Q: The target is a DUF4298 domain-containing protein from Prevotellaceae.

Target sequence: MCSHLQKKLFEEDGRFHSLWMEQRFNSALAAIKEGTTDSLKAIKEDIAELSKYYSSELWKLDFAADEAGHLPPALKRGVLSEDGIWNLLADYHETQKKNK

Starting minibinder: LEEFERAISGFSSPDQSALLYFIERLVERVRALAPESEAARRAAAEEALSLMRNVLERLLKKQPERAQQAFDMAARILERIVNQ

Backbone model:
Amino acid sequence: MCSHLQKKLFEEDGRFHSLWMEQRFNSALAAIKEGTTDSLKAIKEDIAELSKYYSSELWKLDFAADEAGHLPPALKRGVLSEDGIWNLLADYHETQKKNK
Amino acid sequence: LEEFERAISGFSSPDQSALLYFIERLVERVRALAPESEAARRAAAEEALSLMRNVLERLLKKQPERAQQAFDMAARILERIVNQ
């Protein structure tokens, strides 16, 4: 698997983007668990970026790389689970509804 | 958005909630460009539909007809906003 070209494309093509998104994913999970109007406001931009990532071709490429075993084993990958972001968005929406 | 809610009523509750997040976000993006031009609004709507198509692709395997109905309804809603 691991060729020099594939590693370079991973680093430059945004495969480290999933690491950045994993931080946002976990921050959003904590804020939704708290579930206050203020905590949900604080993650509005994080949720927007996660939804953009999930709806992009980049997420599909990262998901495929993870399924093929091409991502570092130590990398936390909750954001690349099949339904992780999808369920996060559902929870965010429902929690916002309850606070209205 | 009530029309969209009816169009997606056949999906599971979590799927409905996630789809509602996406459509509300996309509508907001297009509406934020309302003071601009119709061309800018139409370009934003076309981008929004491309994103909605990518999101619905995962549901096409499970319920292809319902996913197509949701996409068609999203397109109708966004076209209406472009023309406002």

A: The structures and binding effects discussed here are a prediction model's presumably reasonable guesses, not measurements.

Q: What does the binder substitution L20K do?

A: It is predicted to be deleterious. L20, on the binder's second helix, rests against target H93, and with lysine there is no reliable binding pose. A nonpolar side chain probably suits that ring better than a charged one.

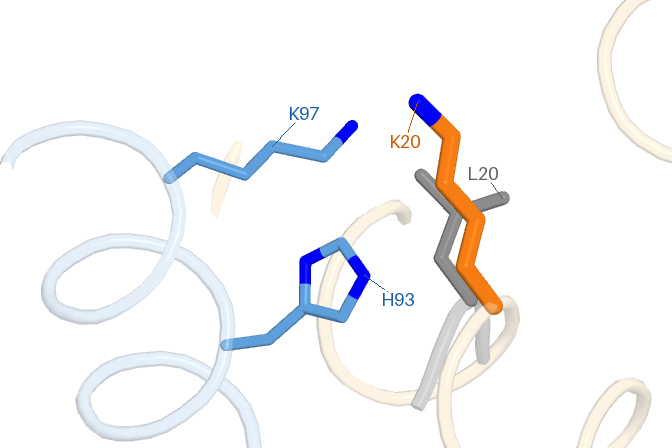
L20K near target H93 and K97, with the old side chain gray, the new one orange and target residues blue. Here and below, any dashes link polar atoms that lie close in one sampled model; the description keeps to bonds found in a majority of the models.

Q: What about L19W with Y21N?

A: This variant is expected to be a much weaker binder. On helix 2, L19 touches target W86, while Y21 spans target I47, S51, L89 and Y92. The variant cannot be placed with confidence. Asparagine may be too small and polar for that patch, and tryptophan may crowd W86.

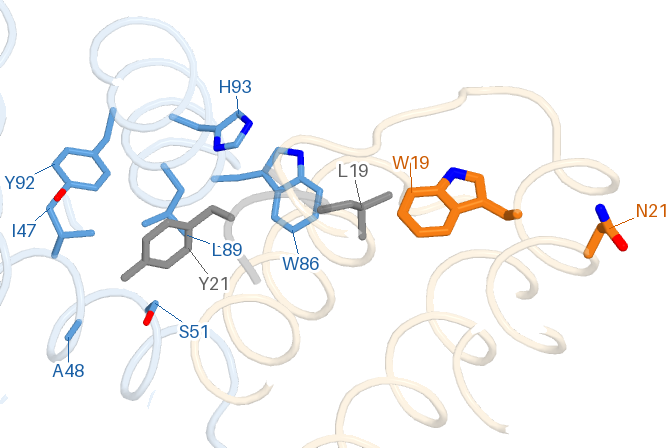
Y21N and L19W laid onto the earlier pose, with target I47, S51, W86, L89 and Y92.

Q: How do A18F and R25W fare together?

A: The predicted effect is strongly negative, and the pose becomes uncertain. Both are on helix 2, where A18 sits against target W86 and A90 and R25 has no steady partner. Phenylalanine may not fit in alanine's space, though this pair cannot assign blame.

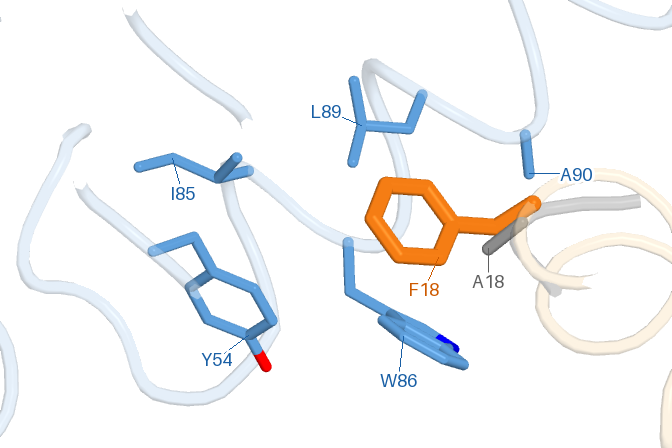
A18F laid onto the earlier pose, with target W86, L89 and A90.

Q: And P14D with F22L?

A: That pair is predicted to be highly deleterious, leaving no dependable pose. On helix 2, P14 only grazes target A90, whereas F22 lies against target S51, W86 and L89. Losing the aromatic ring, trading rigid proline for a charge, or both could be responsible.

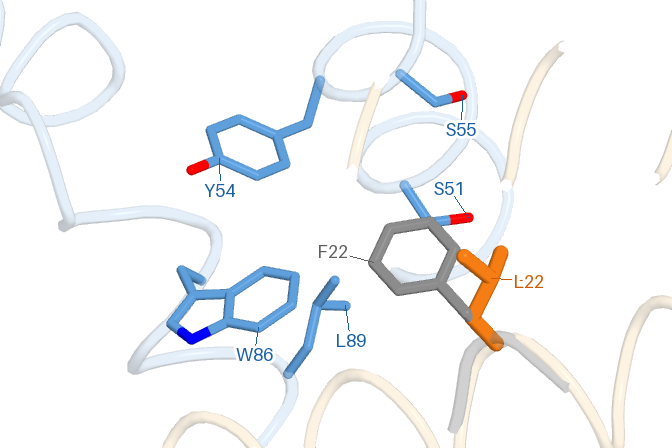
F22L laid onto the earlier pose, with target S51, W86 and L89.

Q: What happens with D15Y and R58K?

A: A much weaker binder is expected. D15, on helix 2, hydrogen-bonds to target W86. R58, on helix 3, packs against and hydrogen-bonds to target Y54 and forms a salt bridge with target D83. With both polar sites altered, no convincing complex emerges.

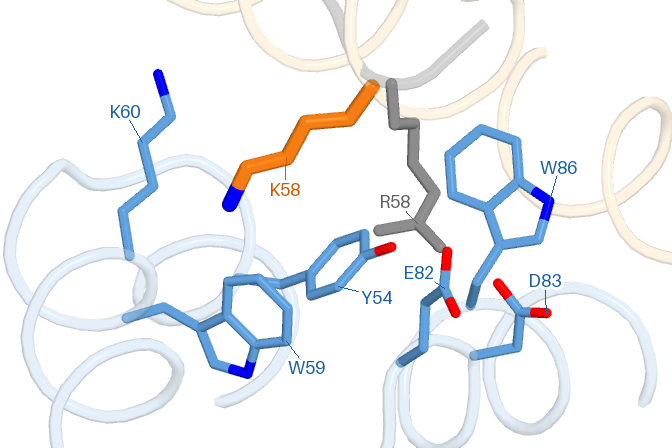
R58K laid onto the earlier pose, with target Y54, D83 and W86.

Q: What if R58K comes with L20I instead?

A: This is predicted to be neutral, so the start remains the best design so far. Binder I20 still covers target H93, and K58 keeps the bridge to target D83 while losing target Y54. Binder D15 also stops packing against target W86. Since lysine seems tolerable here, D15Y is the likelier problem in the previous variant.

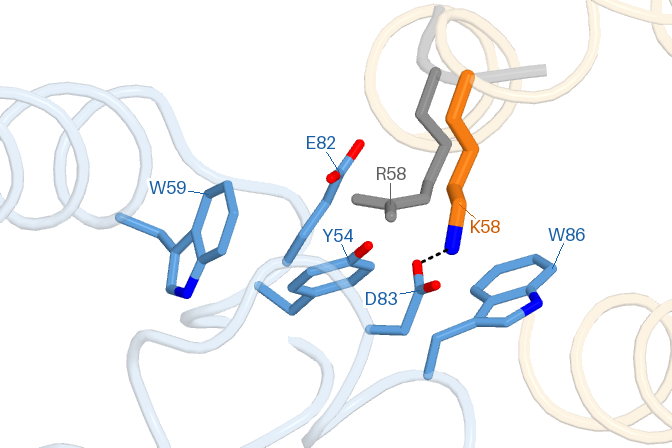
R58K beside target Y54, D83 and W86.

Q: What does L59R do?

A: Its predicted effect is strongly positive, and this becomes the best design so far. On helix 3, leucine touches only target W86. Arginine keeps that contact and, on the target, also packs against Y54, hydrogen-bonds to the E82 backbone and forms a salt bridge with D83. Its long stem and charged tip appear to suit aromatic rings bordered by acids, outweighing losses such as the bridge from binder E57 to target K60.

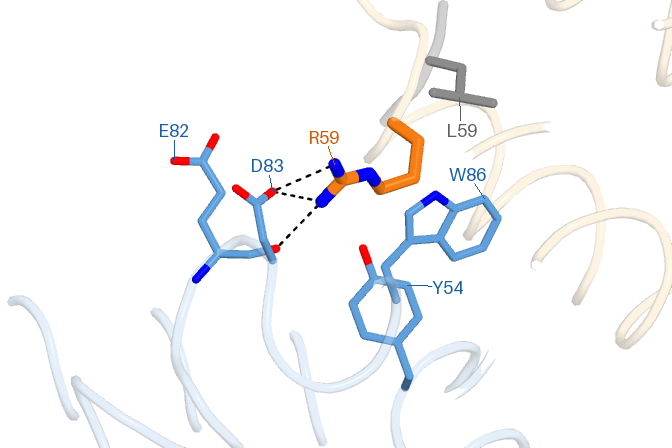
L59R among target Y54, E82, D83 and W86.

Q: With R59 carried forward, what about D15W?

A: It is expected to bind far more weakly. Aspartate accepts a hydrogen bond from target W86, a role that bulky tryptophan is poorly suited to fill, and the variant has no trustworthy pose.

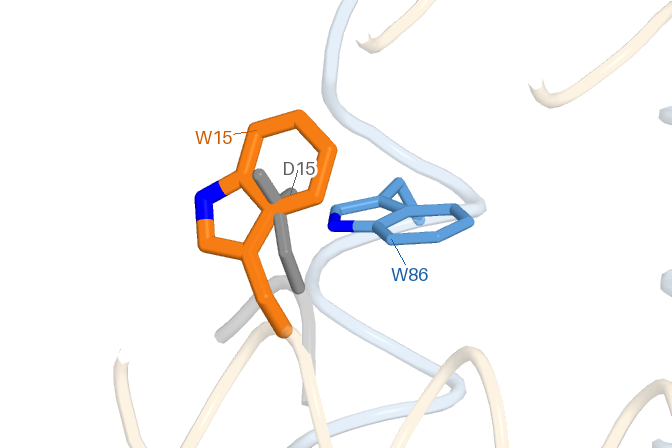
D15W beside target W86.

Q: How does R59T compare?

A: The predicted effect is negative. Threonine still touches target Y54 and W86 but loses the bonds to target E82 and D83. A new bridge from binder K61 to E82 apparently does not compensate, suggesting that arginine's reach and charge matter.

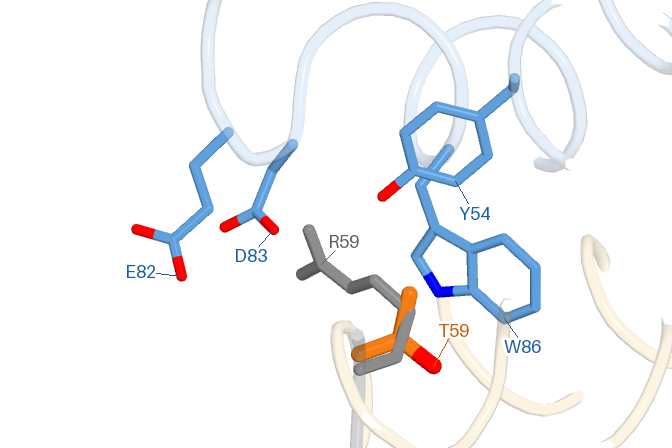
R59T among target Y54, E82, D83 and W86.

Q: What about A18I?

A: This substitution is predicted to be deleterious. Isoleucine adds target L89 to alanine's contacts, but neighboring binder S17 loses its hold on target A90 and E94, including a hydrogen bond. Despite new contacts elsewhere, the extra bulk may nudge this part of the helix out of place.

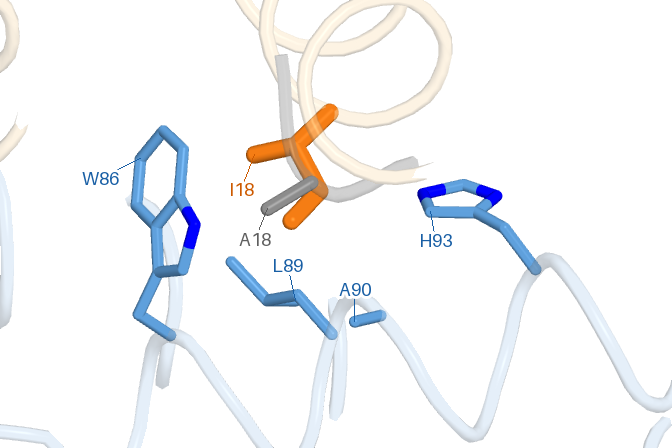
A18I against target W86, L89, A90 and H93.

Q: And D15T?

A: The variant is expected to be a weaker binder. Threonine merely brushes target W86, and the hydrogen bond disappears. Being small and polar seems insufficient without aspartate's carboxylate.

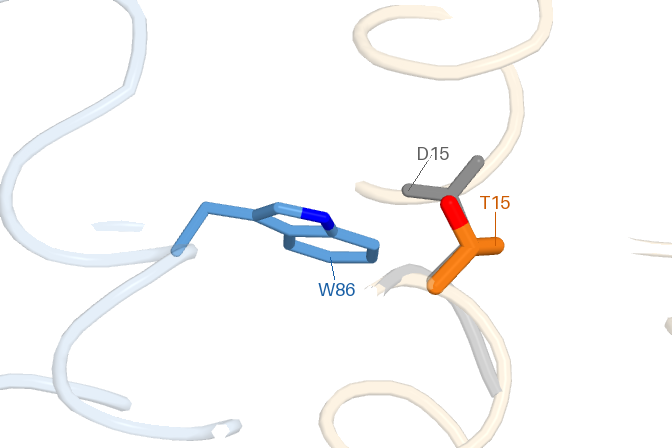
D15T next to target W86.

Q: What comes of F22M with P35G?

A: The pair is predicted to be beneficial, and both enter the best design so far. Binder F22 lies against target S51 and S55 in this background, whereas flexible methionine reaches target W86. Binder R59 also gains a hydrogen bond to target Y54. Position 35, in a binder loop, has no lasting target contact either way, but neither substitution can be credited alone.

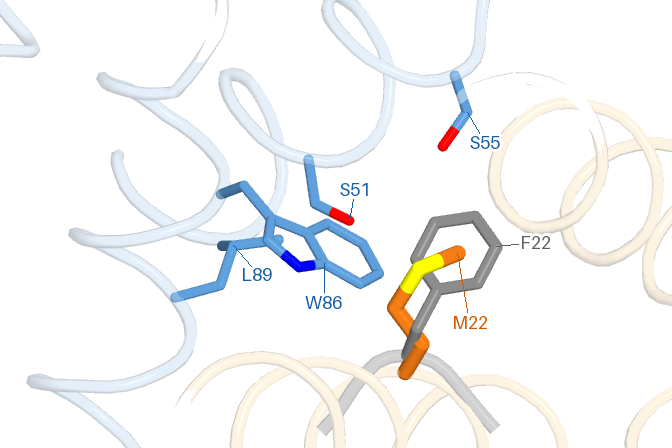
F22M near target S51, S55, W86 and L89.

Q: How about D15W with A18L?

A: The predicted effect is strongly negative, with no reliable pose. Both enlarge binder side chains facing target W86, probably sacrificing aspartate's hydrogen bond while crowding alanine's niche.

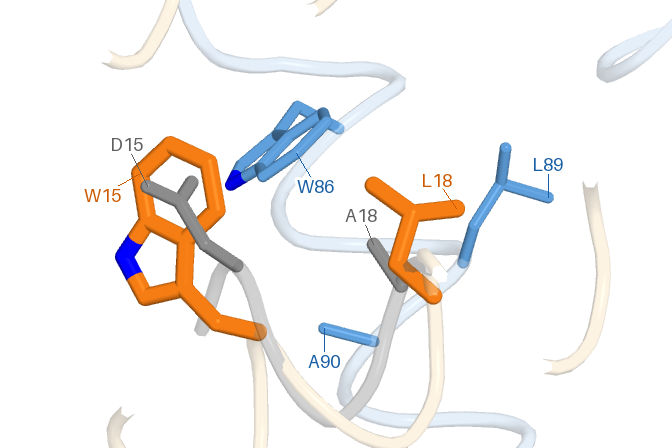
A18L and D15W near target W86, L89 and A90.

Q: What does A18V do alone?

A: It is expected to give a much weaker binder. Like isoleucine, valine gains target L89 while binder S17 loses target A90 and E94. Even a small branched side chain seems to fit poorly, though the contacts do not explain why the penalty is so large.

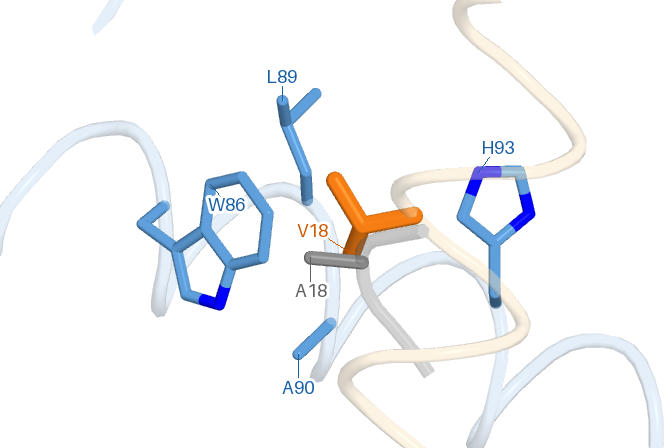
A18V against target W86, L89, A90 and H93.

Q: And R59H?

A: Histidine is predicted to be deleterious. It hydrogen-bonds to target Y54 and D83 and touches target W86, but lacks the salt bridge and the bond to target E82's backbone. Binder M22 also loses W86. A shorter, mostly uncharged ring seems an incomplete replacement for arginine.

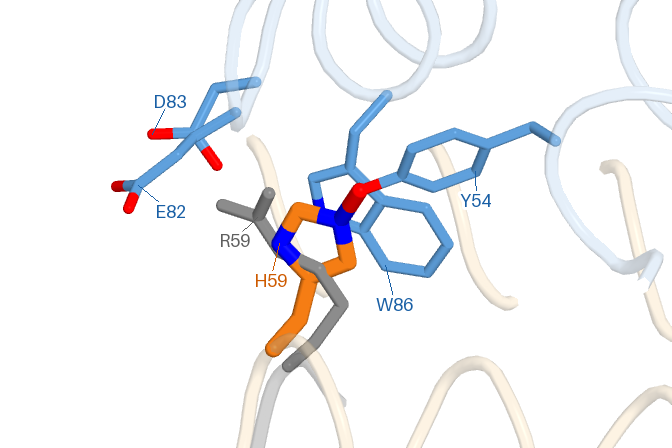
R59H among target Y54, E82, D83 and W86.

Q: What about P14T with L26A?

A: A stronger binder is expected, making this the best design so far. Proline only skims target W86, N87 and A90, while threonine settles against N87. Position 26, also on helix 2, has no steady contact before or after. Salt bridges appear from binder R25, E28 and E47 to target E45, K44 and K52, respectively. The helices may sit a little differently, through either substitution or both.

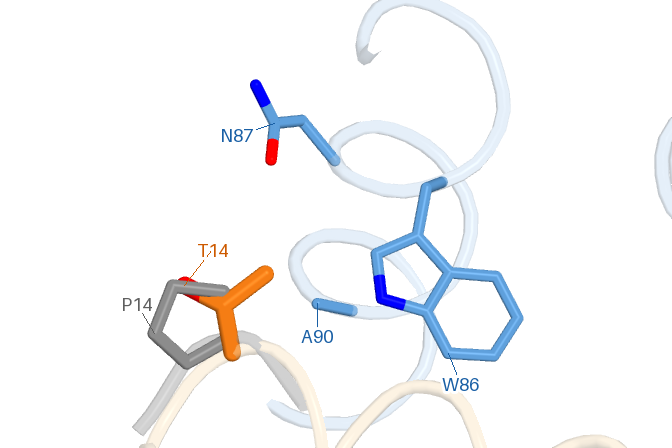
P14T near target W86, N87 and A90.

Q: How do A18W and R58Y fare?

A: Together they are predicted to be highly deleterious, and the binder's placement becomes uncertain. Binder R58 here bonds to the backbone of target Y54 and lies along target Y54, W59 and K60. Tyrosine may not follow that path, and tryptophan probably overfills position 18.

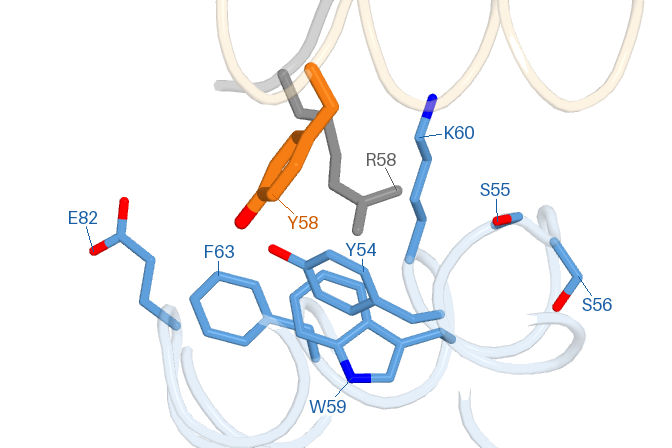
R58Y near target Y54, W59 and K60.

Q: What happens with A18R and R59F?

A: The variant is expected to bind much more weakly and finds no convincing pose. Arginine brings bulk and charge against target W86 and A90, while phenylalanine cannot make R59's polar bonds to target Y54, E82 and D83. Either could be costly.

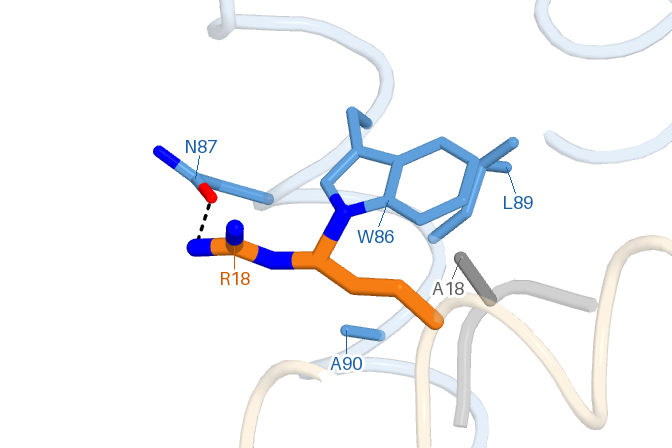
A18R near target W86, N87, L89 and A90.

Q: And R25W by itself?

A: It is predicted to be neutral and is not kept. Binder R25 pairs with target E45 but sits near the like charge of target K44. Tryptophan instead leans on target K52, which loses its bridge to binder E47. These changes may cancel. The result also points to A18F as the problem in the earlier pairing, although the background differs.

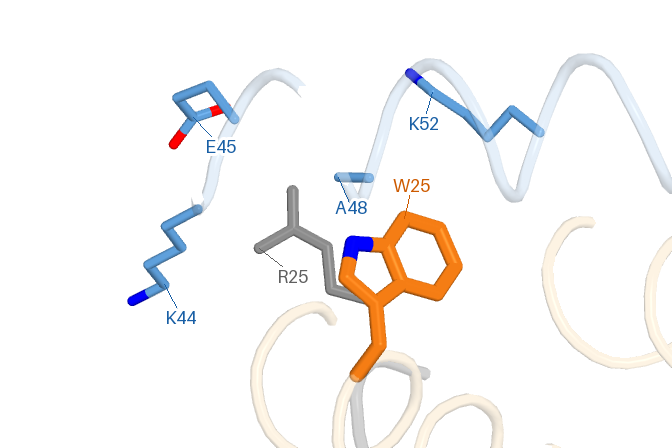
R25W near target K44, E45, A48 and K52.

Q: Which design comes out best overall?

A: The one carrying P14T, F22M, L26A, P35G and L59R, which is expected to be a much stronger binder than the start and has a confidently predicted interface.

Final sequence: LEEFERAISGFSSTDQSALLYMIERAVERVRALAGESEAARRAAAEEALSLMRNVLERRLKKQPERAQQAFDMAARILERIVNQ

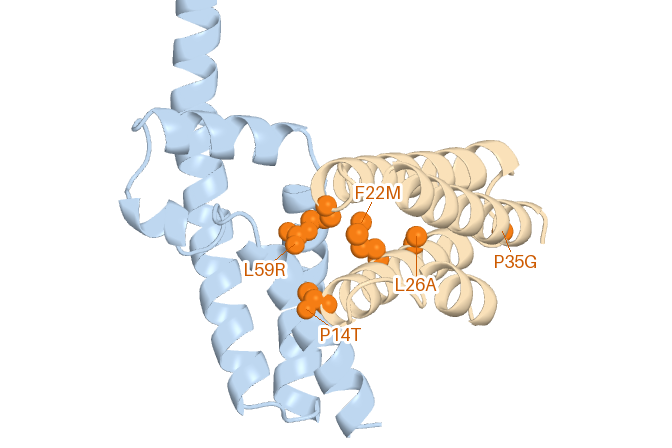
The final complex, with the target pale blue, the binder pale orange and side chains that differ from the start as orange spheres.

Q: What does this target want from a binder?

A: The predictions favor two helices gathered around target W86, which meets binder D15, A18, L19, M22, V55 and R59. The clearest preference is arginine at 59, which combines packing against aromatic rings with bonds to target E82 and D83 and outranks leucine, threonine and histidine. Position 15 favors aspartate as a hydrogen-bond acceptor, and position 18 favors alanine, apparently small enough to keep binder S17 against target E94.

Around this core, the favored binder has a nonpolar residue at 20 against target H93, tyrosine at 21 across the patch formed by target I47, L89 and Y92, and a long, positively charged side chain at 58. Support for Y21, T14, M22 and the residue at 58 comes only from paired substitutions, while position 25 accepts either arginine or tryptophan. The predictions argue against enlarging A18, replacing D15, putting lysine at 20 or giving up R59, even when the variant gains other contacts.